Engineer: What is the target?

Analyst: It is a PTS sugar transporter from Enterococcus, possibly just one domain of it. The site is a mostly helical surface mixing hydrophobic, polar and charged side chains.

Engineer: Here is the target sequence: MEGREQVCFQLISNAGAARSACFEAIRHFKQGATDKGQELLKTSDNYYTEAHSWHGQLVKQEAGGDTVWMSLLLTHAEDLMMSAELTKAFAQEFIDLHQEVAQLKQVVQQLVPVAEY

And here is the starting minibinder, 94 residues long: SKLDEVIEIVKELMKDLDEDDKKYAQMVLDVLENSGGLTRLERAQKVIAILNDWVKDGKKKGKLPKRLTVAIIIMIALNAANAAEEADDADDDN

The predicted pose of the binder on its target:
């Protein structure tokens, strides 16, 4: 029984959840549900931290001189982890940009006279 | 649908499972087949919880390698379906 398969399962599961939580957070922020969006960003952080902790076991093994041999499944887990990391890193930037656009839209709407009576 | 593909993968995996393992796989199917009111995250959370319990039970019973392989395949398929739907949502928001 190999600890690498357990790590692979935990990486894939937690990284996937972290990525999905980021997308759900962005959706809630775009809808004005800021409290739920912040909760989902925290959820994403928790899932990513869990994945990173499992990944650290492989890094520690390699650093100790016990080579971690790659498989297709482990390579996929690494790819998913990087996808989740990138999504997480940009999620706050996307939210900030959306909020700036929303503020600008409000200013423009107040400057554009109501043409109706 | 992408979720229908995940469901078919789980059904195919079930064919080689014993009755204990089929119980857990059926719990996963129940989540996937009744996920219409769930977000992709909520769906994944429920599946992960079932698979974590299944792996934990497998450690107690000495059945871990088969269960981990199946759990990994299920999560790969579910993550791919979620990613495809997330991409479709981004297109629809435009």
């Amino acid at each position: 029984m190999e600890g690498r398969e357990q790590v692979c399962f935990q990486l894939i599961s937690n990284a996937g959840a972290a990525r999905s939580a980021c997308f759900e957070a962005i959706r809630h922020f775009k809808q004005g549900a800021t409290d739920k969006g912040q909760e989902l960003l925290k959820t994403s952080d928790n899932y990513y931290t869990e994945a990173h902790s499992w990944h650290g076991q492989l890094v520690k093994q390699e650093a100790g001189g016990d080579t971690v041999w790659m498989s297709l499944l482990l390579t996929h887990a690494e790819d998913l982890m990087m996808s989740a990391e990138l999504t997480k890193a940009f999620a706050q930037e996307f939210i900030d940009l959306h909020q700036e656009v929303a503020q600008l839209k409000q200013v423009v709407q107040q400057l554009v006279p109501v043409a109706e009576y | 649908s992408k979720l229908d593909e995940v469901i078919e993968i789980v059904k195919e995996l079930m064919k080689d499972l014993d009755e204990d393992d089929k119980k857990y796989a059926q719990m996963v199917l129940d989540v996937l087949e009744n996920s219409g009111g769930l977000t992709r995250l909520e769906r994944a959370q429920k599946v992960i919880a079932i698979l974590n319990d299944w792996v934990k039970d497998g450690k107690k019973k000495g059945k871990l390698p088969k269960r981990l392989t199946v759990a990994i395949i299920i999560m790969i398929a579910l993550n791919a379906a979620n990613a495809a739907e997330e991409a479709d949502d981004a297109d629809d928001d435009n």

How do they meet?

Analyst: Mainly through the binder's third and fourth helices, which lie along the target from around Glu5 to Lys30. All structures and binding effects here are computed predictions, not measurements. Each mutant is built on the current lead and compared with it, beginning with the starting design.

Engineer: What happens with Ile72Met/Asp89Glu?

Analyst: The pair is expected to reduce affinity. In the lead, binder Ile72 rests against target Glu5, Phe9 and Leu73, while binder Asp89 forms a salt bridge with target Arg27. Both replacements are longer and more flexible, which may spoil the fit, but the mutant has no reliable placement to show which matters.

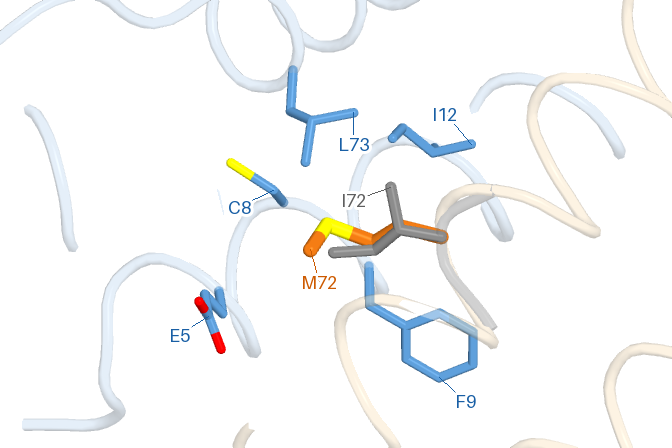
Ile72Met is shown near target Glu5, Phe9 and Leu73, with the old side chain gray, the new one orange and target residues blue. Each close-up shows one of several predicted models, with close polar atoms joined by dashes; the description keeps to bonds found in a majority of the models.

Engineer: And Pro65Ala?

Analyst: That mutant is far less likely to bind, by the model, and cannot be positioned with confidence. Binder Pro65, in the fourth helix, only grazes target Glu5, so its contacts don't explain the drop. An effect on backbone shape is possible.

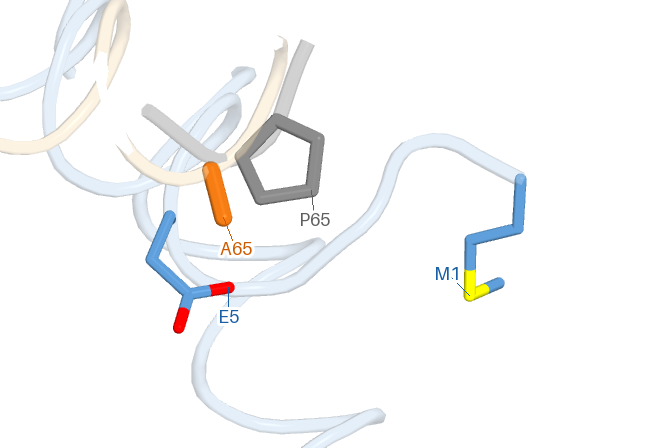
Pro65Ala is shown with target Met1 and Glu5.

Engineer: How about Gln45Arg/Leu51Asn, in the third helix?

Analyst: Affinity is expected to fall sharply. Binder Gln45 hydrogen-bonds to target Tyr47, and binder Leu51 lies against target Phe9. Arginine adds length and charge, while asparagine offers a polar amide to a greasy ring. Either could hurt, and no dependable arrangement emerges.

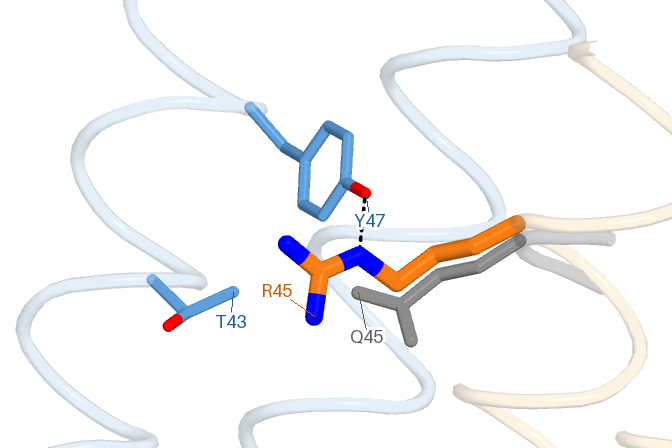
Gln45Arg is shown with target Thr43 and Tyr47.

Engineer: What does Ala83Arg/Glu86Asp do?

Analyst: By the model, it makes the design less likely to bind. Binder Glu86 pairs with target Arg19, hydrogen-bonds to Ser20 and touches Phe23, and aspartate has less reach. Binder Ala83 just brushes that same arginine, so a positive charge there might be repelled. With the mutant's placement uncertain, these remain guesses.

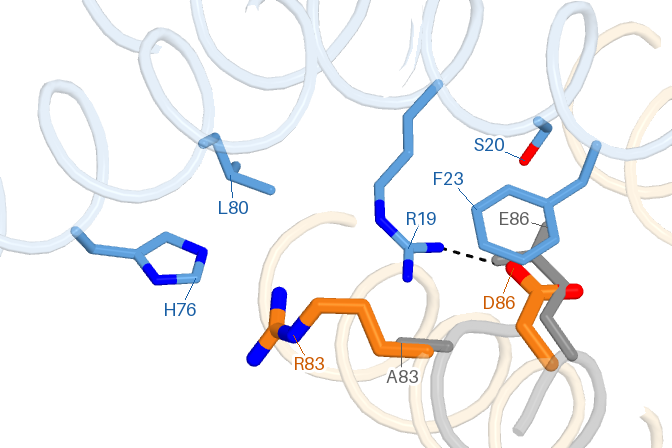
Glu86Asp and Ala83Arg are shown near target Arg19, Ser20 and Phe23.

Engineer: What about Leu51Tyr?

Analyst: This swap alone is expected to reduce affinity greatly, and it leaves no trustworthy picture of the complex. Aromatic rings can pair well, but the space where binder Leu51 meets target Phe9 may be too tight for tyrosine, or unsuited to its hydroxyl.

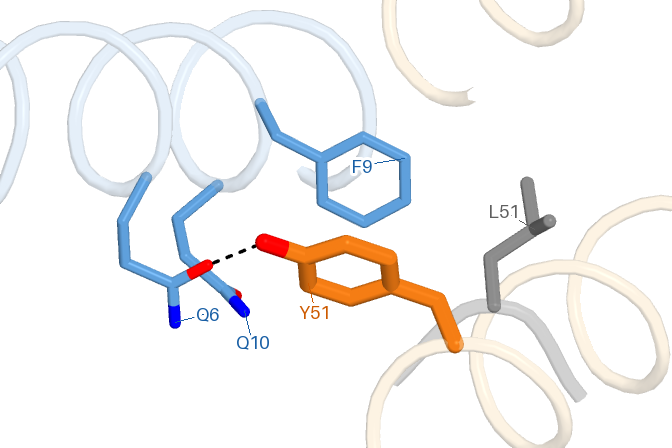
Leu51Tyr is shown with target Gln6, Phe9 and Gln10.

Engineer: And Pro65Gly/Glu86Tyr?

Analyst: The combination is expected to enhance affinity, and it becomes the current lead. Binder Tyr86 gives up the salt bridge to target Arg19, but lies across Ser20, Phe23 and Glu24 and hydrogen-bonds to Glu24. Binder Thr39 loses its packing against that glutamate, and Gly65 only skims target Glu5, as proline did. A broad ring with a polar tip plausibly suits this mixed patch, though the two swaps can't be separated.

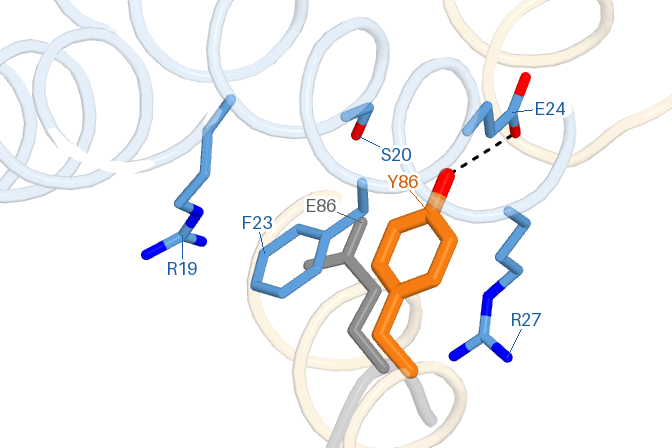
Glu86Tyr is shown with target Arg19, Ser20, Phe23 and Glu24.

Engineer: Where does Tyr86Asp/Ala90Asp leave things?

Analyst: The design is less likely to bind, by the model. Binder Asp86 restores the salt bridge with target Arg19 and still touches Phe23, but loses Ser20 and Glu24, and binder Thr39 returns to Glu24. Position 90 has no lasting target contact either way. This suggests the ring's coverage is worth more than the charge pair, although Asp90 could contribute.

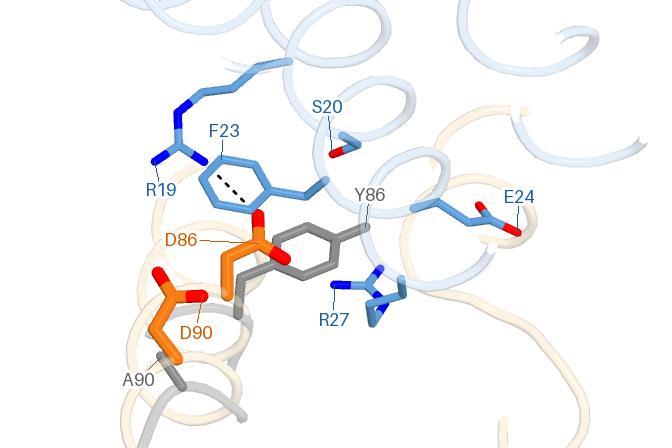
Tyr86Asp and Ala90Asp are shown near target Arg19, Phe23 and Glu24.

Engineer: How does Leu41Tyr/Gln45Arg fare?

Analyst: It is expected to reduce affinity heavily, with no convincing placement. Binder Leu41 sits against target Ala17, Ser20 and Ala21, and its backbone hydrogen-bonds to Glu24. Tyrosine may crowd those small residues, and arginine may disrupt the bond from binder Gln45 to target Tyr47. Both mutants carrying Arg45 do badly, but each has another swap.

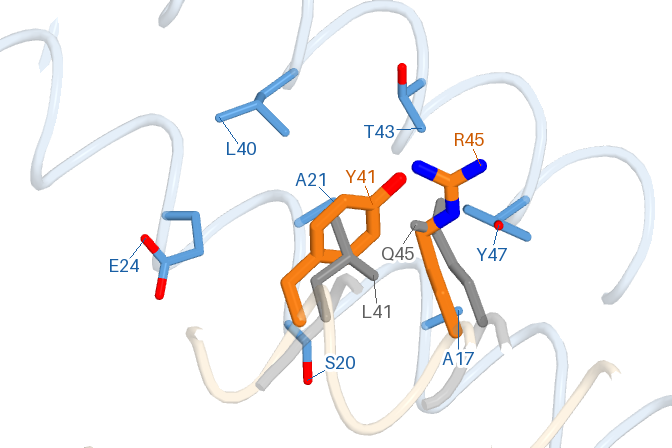
Leu41Tyr and Gln45Arg are shown near target Ala17, Ser20, Ala21 and Tyr47.

Engineer: And Asn82Lys?

Analyst: By the model, this mutant is much less likely to bind. Binder Asn82 scarcely reaches target Ser20, whereas lysine hydrogen-bonds to it, so the contacts don't account for the result. Confining a long, charged side chain may cost more than the bond returns.

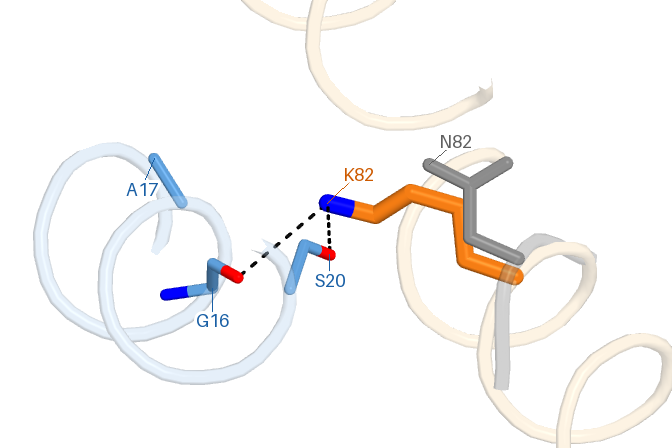
Asn82Lys is shown with target Gly16, Ala17 and Ser20.

Engineer: What comes of Ala44Leu?

Analyst: Leucine is expected to enhance affinity, and this mutant takes over as the current lead. Binder Ala44, in the third helix, makes no consistent target contact, but Leu44 reaches target Ala17. Although binder Leu41 loses its packing on target Ser20, the larger side chain probably fills vacant space and buries more nonpolar surface.

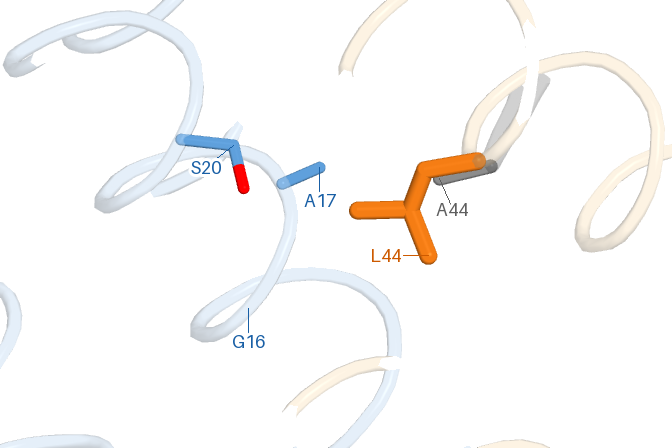
Ala44Leu is shown with target Gly16, Ala17 and Ser20.

Engineer: What about Asp20Glu/Met27Gln?

Analyst: Affinity is expected to stay about the same, and the current lead stands. Both positions are in the binder's second helix and have no regular contact with the target before or after, which probably explains the indifference.

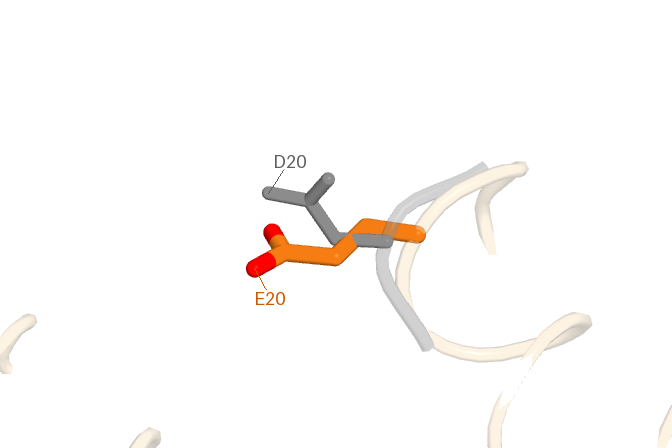
Asp20Glu is shown with no target residue near enough to draw.

Engineer: And Ala71Val/Ile72Val?

Analyst: Together they are expected to reduce affinity. Binder Val71 touches target Phe9 as alanine did, while the shorter Val72 keeps Phe9 and Leu73 but loses Glu5 and Cys8. Binder Leu68 also slips off Phe9, and Leu41 regains target Ser20 but loses its backbone bond to Glu24. Looser packing around Phe9 is a plausible cause, and valine is also a poorer helix former than alanine.

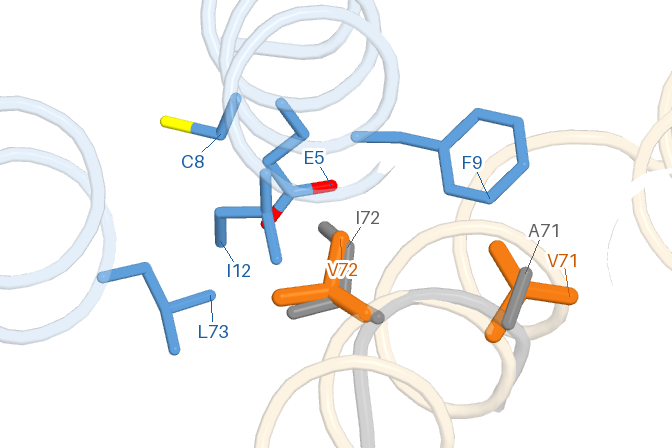
Ile72Val and Ala71Val are shown with target Glu5, Cys8, Phe9 and Leu73.

Engineer: What does Ile48Met/Lys59Glu do?

Analyst: The result is more likely to bind, by the model, and is now the current lead. Binder Met48 keeps isoleucine's contact with target Ser13 and extends to Ala17. Glu59 lightly touches target Gln6, where lysine had no stable contact, and binder Leu41 loses its backbone bond to target Glu24. Methionine's flexible reach may suit this shallow surface, but the charge reversal could also help.

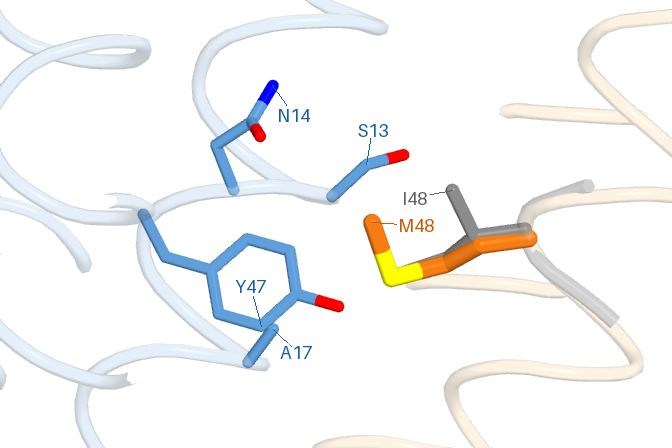
Ile48Met is shown with target Ser13, Asn14 and Ala17.

Engineer: How about Glu59Phe/Met75Phe?

Analyst: Affinity is expected to drop steeply. Binder Phe59 loses the faint touch on target Gln6, while Phe75 adds Ile12 to methionine's contacts with Phe9 and Ser13. However, hydrogen bonds disappear from binder Asn52 to target Gln10, from Asn79 to the Ile12 backbone, and from Tyr86 to the Ser20 backbone. The rigid ring at 75 may wedge the helices apart, though it isn't tested alone.

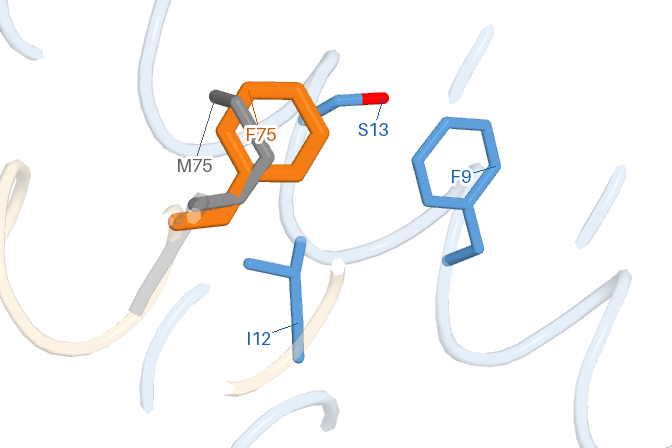
Met75Phe is shown with target Phe9, Ile12 and Ser13.

Engineer: And Leu68Glu?

Analyst: This one is less likely to bind, by the model. Binder Leu68 covers target Glu5, Gln6 and Phe9. Glutamate keeps only Glu5 and brings a like charge close to it, so lost hydrophobic packing and repulsion probably both count.

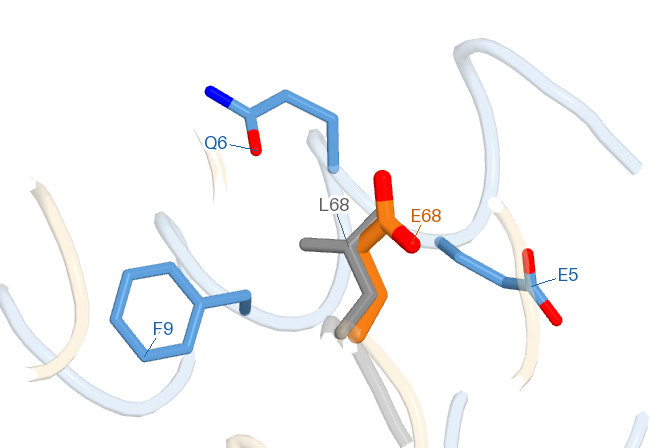
Leu68Glu is shown with target Glu5, Gln6 and Phe9.

Engineer: What happens with Asn79Ser/Asn82His?

Analyst: These swaps are expected to reduce affinity. Binder Ser79 retains the backbone bond to target Arg19 but loses asparagine's hydrogen bond to the Ile12 backbone, presumably for lack of reach. His82 bonds to target Ser20 and packs against it and Phe23. Meanwhile, binder Leu41 loses target Ala17, Met75 loses Phe9, and Tyr86 loses its bond to the Ser20 backbone. The local gain apparently can't cover those losses.

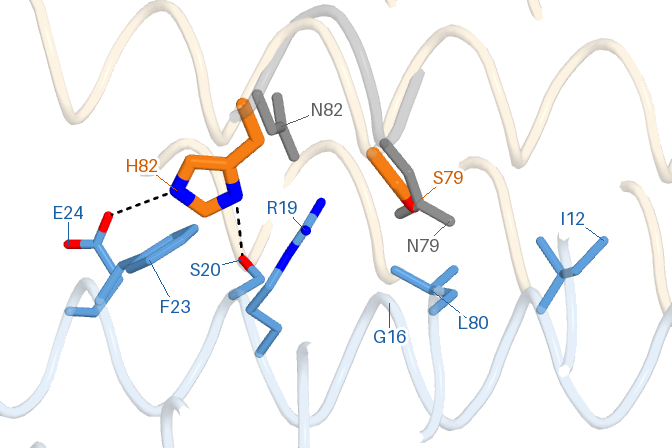
Asn79Ser and Asn82His are shown near target Ile12, Arg19, Ser20 and Phe23.

Engineer: And Thr39Val/Asn79Ser?

Analyst: By the model, the mutant is less likely to bind. Binder Val39, in a loop, packs against target Glu24, which threonine hardly reaches. Ser79 again lacks the bond to the Ile12 backbone, and the links from binder Leu41 to target Ala17 and from Tyr86 to the Ser20 backbone vanish again. The repetition points toward Asn79 holding the helix in place, without proving it.

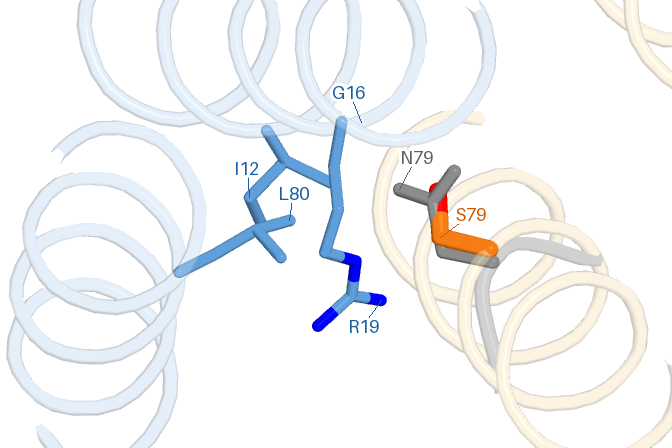
Asn79Ser is shown with target Ile12, Gly16 and Arg19.

Engineer: Which design is best overall?

Analyst: The current lead, carrying Ala44Leu/Ile48Met/Lys59Glu/Pro65Gly/Glu86Tyr. It is far more likely to bind than the start, by the model, and its interface is predicted with confidence. Its sequence is: SKLDEVIEIVKELMKDLDEDDKKYAQMVLDVLENSGGLTRLERLQKVMAILNDWVKDGEKKGKLGKRLTVAIIIMIALNAANAAEYADDADDDN

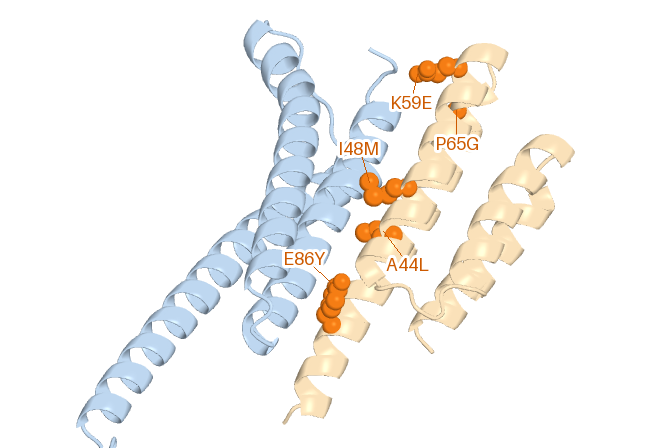
The final complex shows the target in pale blue, the binder in pale orange and side chains that differ from the start as orange spheres.

Engineer: So what does this target want from a binder?

Analyst: The predictions favor a fitted hydrophobic cluster around target Phe9, supplied by binder Leu51, Val55, Leu68, Ala71, Ile72 and Met75, with Ile76 against target Ile12 and His76. Over the small target residues from Ser13 to Ala21, they favor flexible or branched nonpolar side chains: binder Leu41, Leu44 and Met48. Of the swaps carried forward, only Ala44Leu has its benefit shown alone.

They also favor a ring with a hydrogen-bonding tip at binder position 86, against target Ser20, Phe23 and Glu24. The retained polar links run from binder Gln45 to target Tyr47, Asn52 to Gln10, Asn79 to the Ile12 backbone, and Asp89 to Arg27.

The clearest things to avoid are tyrosine at binder position 51, glutamate at 68, lysine at 82 and alanine at 65. Paired swaps also caution against rings at 41 or 75, arginine at 45, and shorter side chains at 72 or 79. Added contacts are favored mainly where there seems to be room for them and the surrounding hydrogen bonds largely survive.